The target was an IraD/Gp25-like domain-containing protein from Acinetobacter.

Target sequence: MMSCSTGQLLQDEIDSIQQSLTDILSTPLNLRIMRRNYGSRLADLIDQPVNDALIVQLYSAIYTPILRWENRISIEKIAVSNISSGGLMIDLEAVHLLSGQSLNLNIPLKMGAIA

Starting minibinder sequence: NPEEEEEYERRLDEEIQELAKYIKSVARRRSGGSDSLENRILAKGGLYYQSYLDKAEEARSRLELPSLEEFKRDFKEDVKELVRQ

Here is the predicted structure of the unmutated complex.
């Protein structure tokens, strides 16, 4: 038994949220689907040319599934970088709803073949 | 007719690129310098972009395009509500 502080339990919660977001964003949507399925379209998008249309689609493709499947946070800001067919980097500024604590989450995603 | 289908695809590509540029422009102008608000407007715009594509796909066999001006108008109205929050 450890006299673990509240900080350790919150960090475990943050790690769980980080894993959940990674799973949501890296899981391709089901092919037979027009239904609300777990996952995101990101893998399909990052093979396309980087232009205004891609940027607009990326923000929607990140925001929507997080709102649907990860209810423990409220997103304040999304920044996307290093966009390529091999993946991208997502930086999220969020608020952990139960504690009110601000979170800065860094989510590297690898798409398709492993590096 | 292959020539008509090629012209339709060209026209569609022009419209979706214009819509995307419009969405980015609105997000930049209406965000008031707030990255959070700009991100939210961009995300909402992405849903409008996808809705336009879905409507265009429904009308493909008739070689028809949805009204770009109607989509721009509806998006702008939703943005007004976002900015008020």
């Amino acid at each position: 038994m450890m006299s673990c502080s509240t900080g350790q339990l919150l960090q475990d919660e943050i790690d769980s949220i980080q894993q959940s977001l990674t799973d949501i964003l890296s899981t391709p949507l089901n092919l037979r689907i027009m239904r609300r399925n777990y996952g995101s379209r990101l893998a399909d998008l990052i093979d396309q040319p980087v232009n205004d249309a891609l940027i607009v689609q990326l923000y929607s493709a990140i925001y929507t599934p997080i709102l649907r499947w990860e209810n423990r946070i409220s997103i304040e800001k999304i920044a996307v970088s290093n966009i390529s067919s091999g993946g991208l980097m997502i930086d999220l500024e969020a608020v952990h709803l139960l504690s009110g604590q601000s979170l800065n989450l860094n989510i590297p995603l690898k798409m398709g073949a492993i590096a | 007719n292959p020539e008509e289908e090629e012209e339709y695809e060209r026209r569609l590509d022009e419209e979706i690129q214009e819509l995307a540029k419009y969405i980015k422009s609105v997000a930049r102008r209406r965000s008031g310098g707030s990255d959070s608000l700009e991100n939210r407007i961009l995300a909402k715009g992405g849903l409008y972009y996808q809705s336009y594509l879905d409507k265009a796909e429904e009308a493909r066999s008739r070689l028809e395009l949805p009204s770009l001006e109607e989509f721009k108008r509806d998006f702008k109205e939703d943005v007004k509500e976002l900015v008020r929050q």

All structures and outcomes described here were predicted by a model, and none was tested experimentally.

The first variant carried the binder mutations A20V, I23L, N39K and L47M, and came out far behind the starting design in the prediction. Originally, the binder's Ala20 and Ile23, on helix 1, lay against target Asp52, Ala53 and Val56. On helix 2, its Asn39 touched target Tyr59 and hydrogen-bonded to the backbone of Ile78, while its Leu47 only grazed the surface. The model could not place the variant reliably, so no single mutation could be blamed. The starting design remained the incumbent, the best so far.

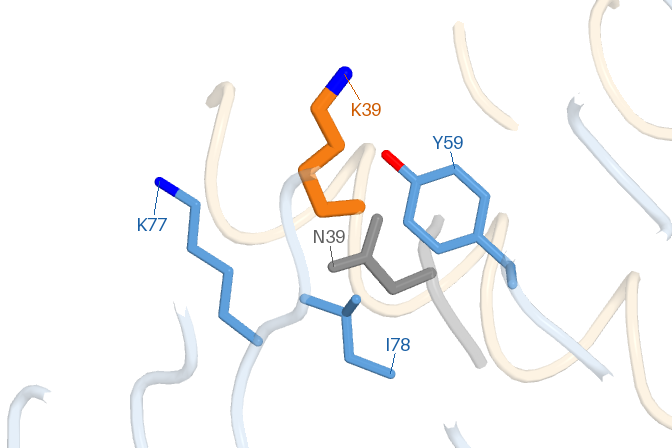
N39K is shown near target Tyr59, Lys77 and Ile78, with the old side chain in gray, the new one in orange and target residues in blue. Only one of the repeated predictions is pictured each time, with dashes for its possible hydrogen bonds; the discussion ignores those that don't recur across predictions.

S36R with I41M was expected to reduce affinity. Binder Ser36 had hydrogen-bonded to the backbone of target Glu76, and arginine traded that bond for a salt bridge with the same residue. Binder position 41 made no lasting contact as either isoleucine or methionine. The trade may have been a poor one, or methionine may have disturbed the binder's own packing.

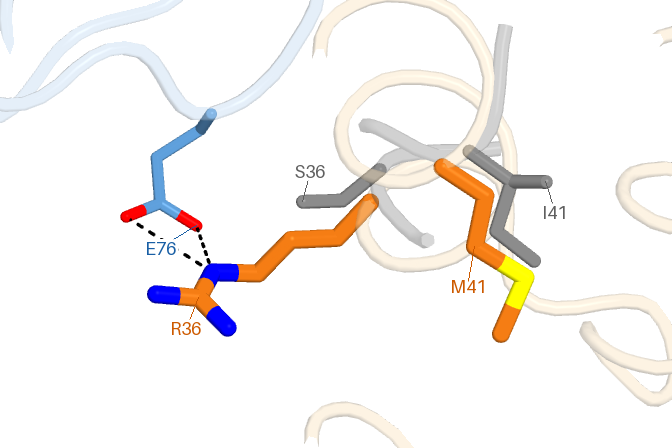
S36R and I41M are shown with target Glu76.

Combining A20G, K24M, L47Q and Q50N made the design much less likely to bind, by the model, and shifted its pose. Binder Gly20 only skimmed the patch where alanine had rested, and glycine also tends to destabilize helices. Binder Met24 exchanged lysine's salt bridge to target Asp52 for added packing against Ile55 and Val56. The shorter binder Asn50 lost the hydrogen bond to target Arg41, and binder position 47 remained peripheral.

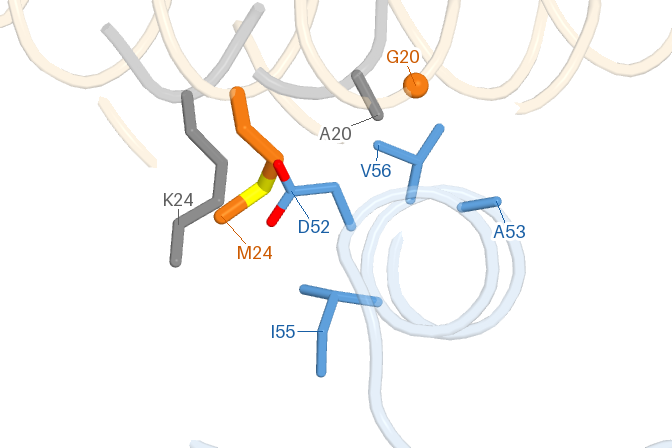
K24M and A20G appear beside target Asp52, Ala53, Ile55 and Val56.

A20L, K21D, L42K and L47Y together were expected to hurt badly. No reliable complex emerged, leaving only the old contacts as clues. Binder Lys21 had leaned on target Asp52, so an aspartate there may have been repelled. L42K also put a charge where a hydrophobic side chain had met target Tyr59.

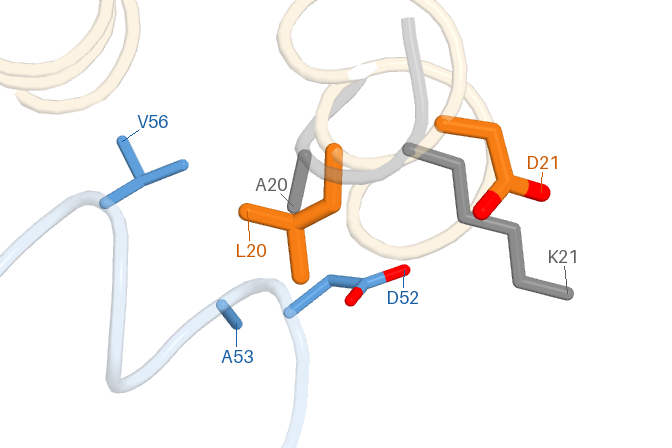
A20L and K21D are overlaid on the incumbent's pose, near target Asp52, Ala53 and Val56.

The pair N39D and L42F fell far behind in the prediction, and its position on the target was uncertain. Both original residues had touched target Tyr59. Unlike asparagine, a charged aspartate side chain cannot donate a hydrogen bond, which may have broken the link to the backbone of target Ile78. The bulk of phenylalanine was another possible cause.

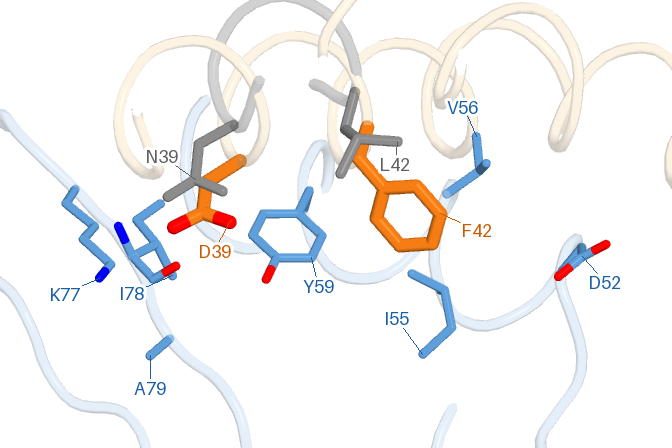
N39D and L42F are superimposed on the incumbent's pose, among target residues including Val56, Tyr59 and Ile78.

A20M, on its own, was expected to reduce affinity sharply. This one change was enough to leave the model without a dependable binding mode. Binder Ala20 had fitted against target Asp52 and Ala53 with just a methyl group for a side chain, suggesting that the two helices approached too closely to admit methionine.

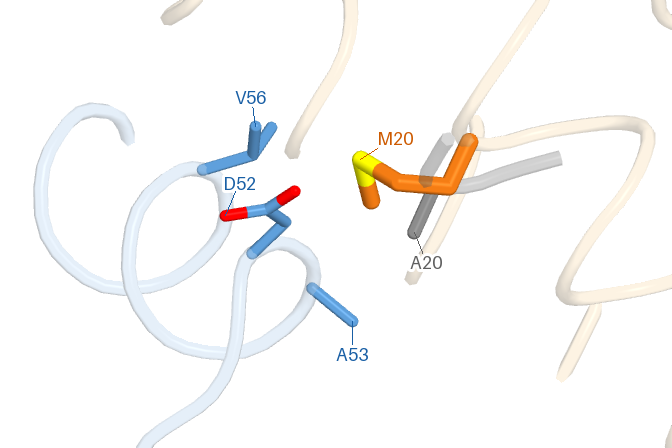
A20M is shown with target Asp52, Ala53 and Val56.

With A20K, K24F, D35K and L42K, binding became far less likely, by the model. No trustworthy pose was found, but the mutations removed the binder's half of the salt bridges from its Lys24 to target Asp52 and from its Asp35 to target Lys77. The latter pairing would have become repulsive, and a long lysine at binder position 20 probably added crowding.

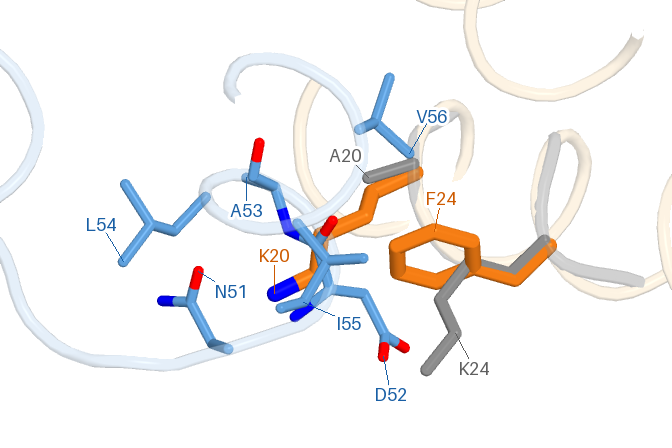
A20K and K24F are laid onto the incumbent's pose, alongside target residues Asn51 through Val56.

G46K, L47I, Y49W and Q50P, all on helix 2, were expected to hurt severely. The variant could not be positioned with confidence. Binder Gly46 had sat just off target Val56 and Ser60, perhaps with no room for lysine, and binder Tyr49 had covered target Ala53 and Gln57. Proline could not reproduce binder Gln50's hydrogen bond to target Arg41, and may have kinked the helix.

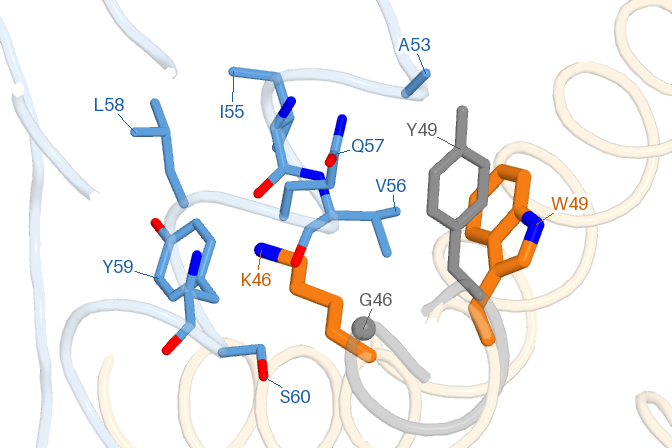
G46K and Y49W are overlaid on the incumbent's pose, near target residues including Ala53, Val56, Gln57 and Ser60.

The prediction put a variant with A20V, G46S, L47Q and Y49I far behind, again without a settled pose. Two very small binder residues facing the target helix, Ala20 and Gly46, had both grown. Crowding was plausible, but could not be separated from the effects of the other two mutations.

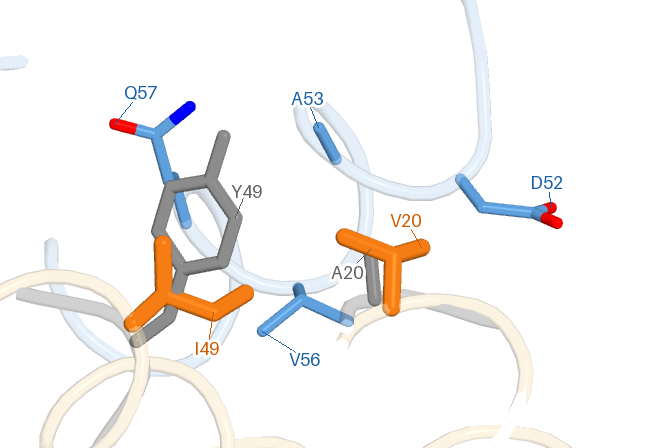
A20V and Y49I are placed on the incumbent's pose, with target Asp52, Ala53, Val56 and Gln57.

K24M, N39T, K44E and L53I together were expected to enhance affinity, and all four passed into a new incumbent. Binder Met24 gave up the salt bridge but spread across target Asp52, Ile55 and Val56. Binder Thr39 lost the hydrogen bond to target Ile78, yet stayed against Tyr59 and Ile78 and also reached Tyr63. Binder positions 44 and 53 had no consistent target contact before or after.

Elsewhere, binder Tyr49 gained contact with target Val56, and binder Ser36 now used its own backbone to bond to that of target Glu76. Broader hydrophobic packing may have outweighed the polar losses, though no mutation was isolated. K24M had made the same contacts in the unsuccessful variant containing A20G, which suggested that its companions there had done the damage.

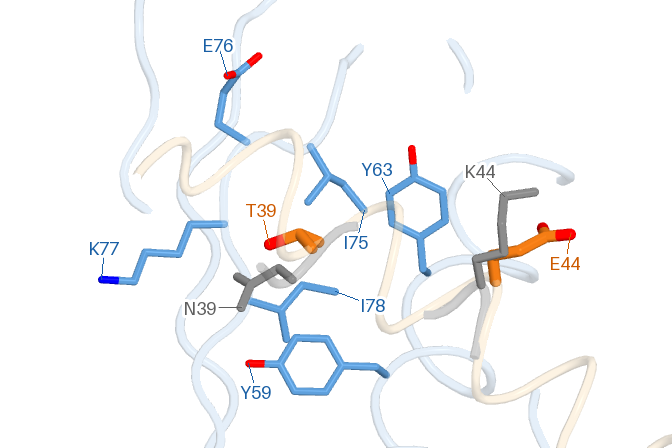
N39T and K44E are shown with target Tyr59, Tyr63 and the strand from Ile75 to Ile78.

S36R, this time alone, made the design more likely to bind, by the model, and was carried forward. Binder Arg36 kept the backbone hydrogen bond and packing with target Glu76 and added a salt bridge, although binder Gln50 lost its hydrogen bond to target Arg41. Earlier, arginine had cost a bond made by serine's side chain. With the backbone now doing that job, the side chain was apparently free to change. The absence of I41M could also have explained the difference.

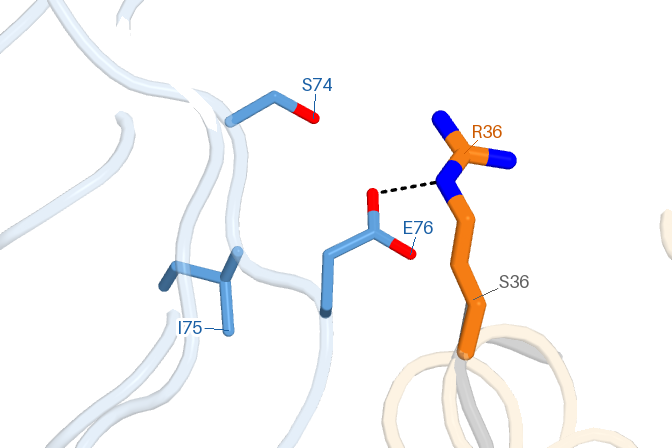
S36R appears beside target Ser74, Ile75 and Glu76.

L19F and E77A came out about level with the incumbent in the prediction and were not kept. Neither binder position, on helices 1 and 3 respectively, engaged the target steadily in either form. Binder Gln50 regained its hydrogen bond to target Arg41 without evident benefit.

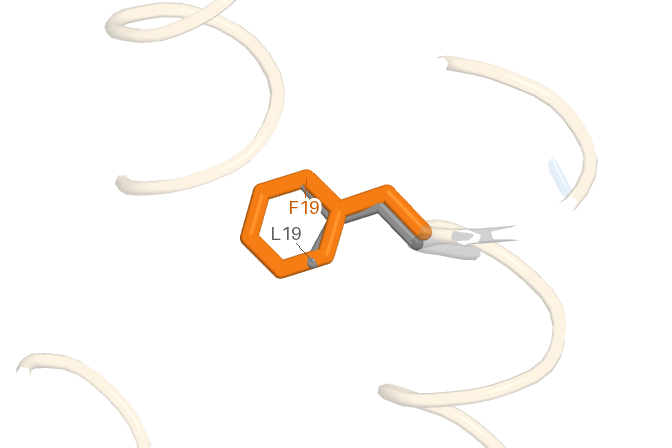
L19F is shown with no target residue near enough to draw.

Q50D was expected to leave affinity about the same, so the incumbent stood. Binder Gln50 had only brushed target Arg41 and Gln57, whereas aspartate formed a salt bridge with that arginine. Charged groups must shed water to pair up, and that cost may have cancelled the attraction.

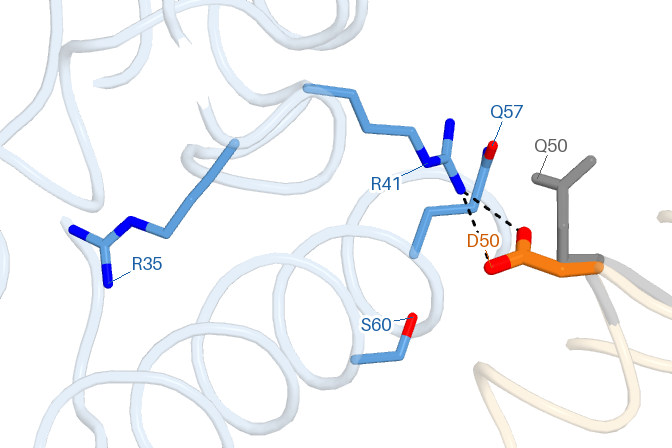
Q50D is shown among target Arg35, Arg41, Gln57 and Ser60.

R40F with L42M was expected neither to help nor to hurt appreciably, and was set aside. Phenylalanine lay against target Tyr63, as arginine had. Binder Met42 kept leucine's contact with target Tyr59 and added Val56, but binder Met24 lost touch with target Ile55. Packing seemed to have been redistributed with little net gain.

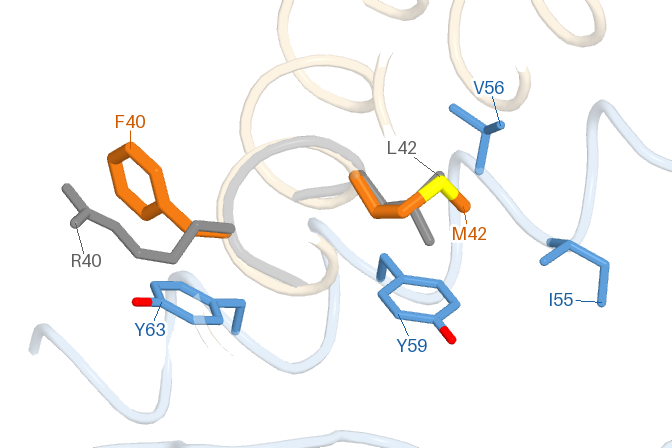
L42M and R40F appear with target Ile55, Val56, Tyr59 and Tyr63.

Y49L with Q50D came out ahead in the prediction and became the incumbent. Leucine retained tyrosine's contacts with target Ala53, Val56 and Gln57. Binder Asp50 paired with target Arg41 and now also hydrogen-bonded to Gln57. On helix 1, binder Gln17 gained contact with target Asn51 and a hydrogen bond to the backbone of Ala53. Since Q50D alone had been neutral, the gain pointed to Y49L or to the combination. The smaller leucine may have let both binder helices settle closer to the target.

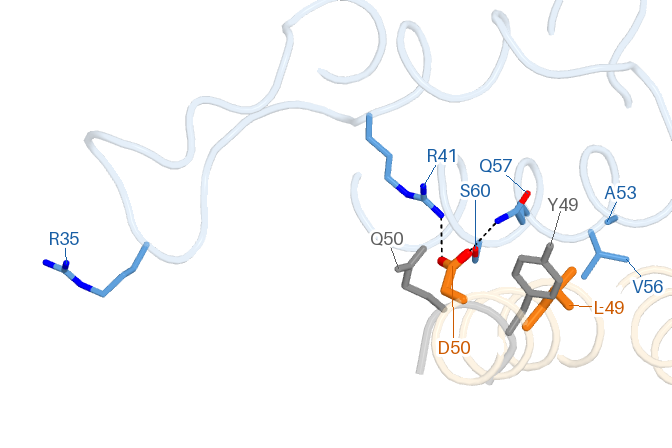
Y49L and Q50D are shown with target residues including Arg41, Ala53, Val56 and Gln57.

I16Y, A20L, I23V and R36Q left the design much less likely to bind, by the model, with no dependable pose. Glutamine lacked the charge for binder Arg36's salt bridge to target Glu76, and may also have lost its hydrogen bond to target Ser74. Larger residues at binder positions 16 and 20 could have crowded target Ala53, while binder Val23 offered less reach toward target Val56.

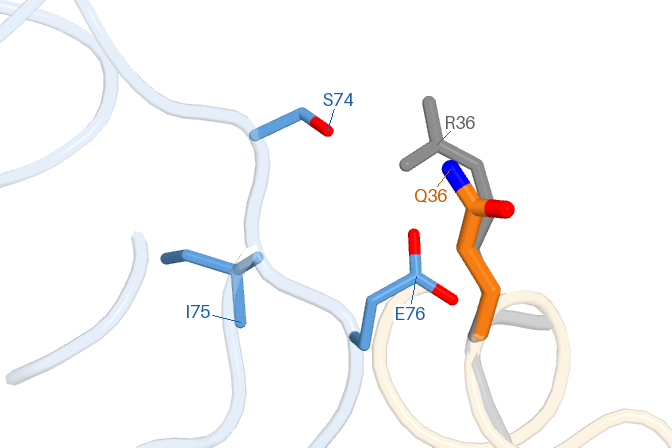
R36Q is overlaid on the incumbent's pose, beside target Ser74, Ile75 and Glu76.

Q17N, A20E, M24L and L49Y were expected to reduce affinity greatly. The shorter binder Asn17 lost glutamine's hold on target Asn51 and Ala53. Binder Glu20 hydrogen-bonded to the backbone of target Ala53, but brought a negative charge close to Asp52. Binder Leu24 no longer reached target Ile55, nor binder Tyr49 target Val56. Repulsion and thinner packing probably outweighed the gains, which included contact between binder Arg40 and target Tyr63.

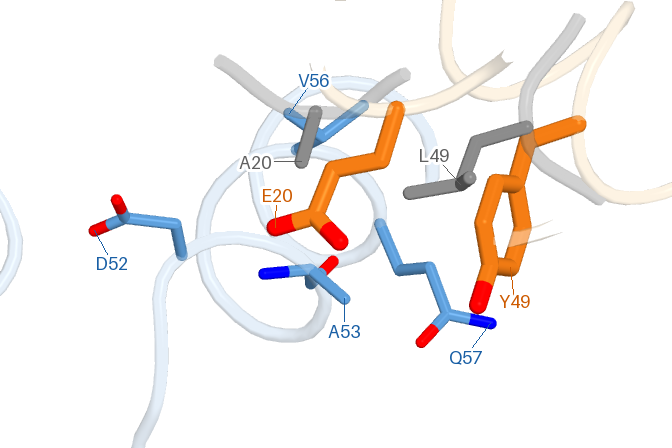
A20E and L49Y appear with target Asp52, Ala53, Val56 and Gln57.

The best design overall carried K24M, S36R, N39T, K44E, Y49L, Q50D and L53I. It came out far ahead of the start in the prediction, with a confidently modelled interface.

Final sequence: NPEEEEEYERRLDEEIQELAKYIMSVARRRSGGSDRLETRILAEGGLYLDSYIDKAEEARSRLELPSLEEFKRDFKEDVKELVRQ

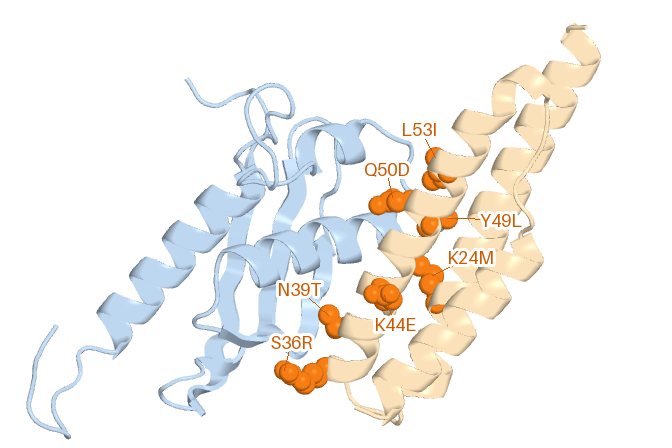
The whole final complex is shown with the target in pale blue, the binder in pale orange and the side chains that differ from the start as orange spheres.

The predictions favored a binder that covered the target helix around Ala53, Val56, Tyr59 and Tyr63 with mostly hydrophobic side chains of modest size. The binder's Ala20, Ile23, Met24 and Leu49 served one end, and its Thr39, Leu42 and Ala43 met the tyrosines. Around this core, the favored polar residues were binder Gln17 for the backbone of target Ala53, binder Asp50 (alongside Leu49) for target Arg41 and Gln57, and binder Arg36 for target Glu76, with the two backbones also bonded.

Above all, the predictions favored keeping alanine at binder position 20. Every variant that replaced it fell far behind, although only methionine was tested alone. Evidence from combined mutations also argued, less firmly, against charge at binder positions 39 and 42, bulk at 46, proline within helix 2, and like charges facing target Asp52 or Lys77.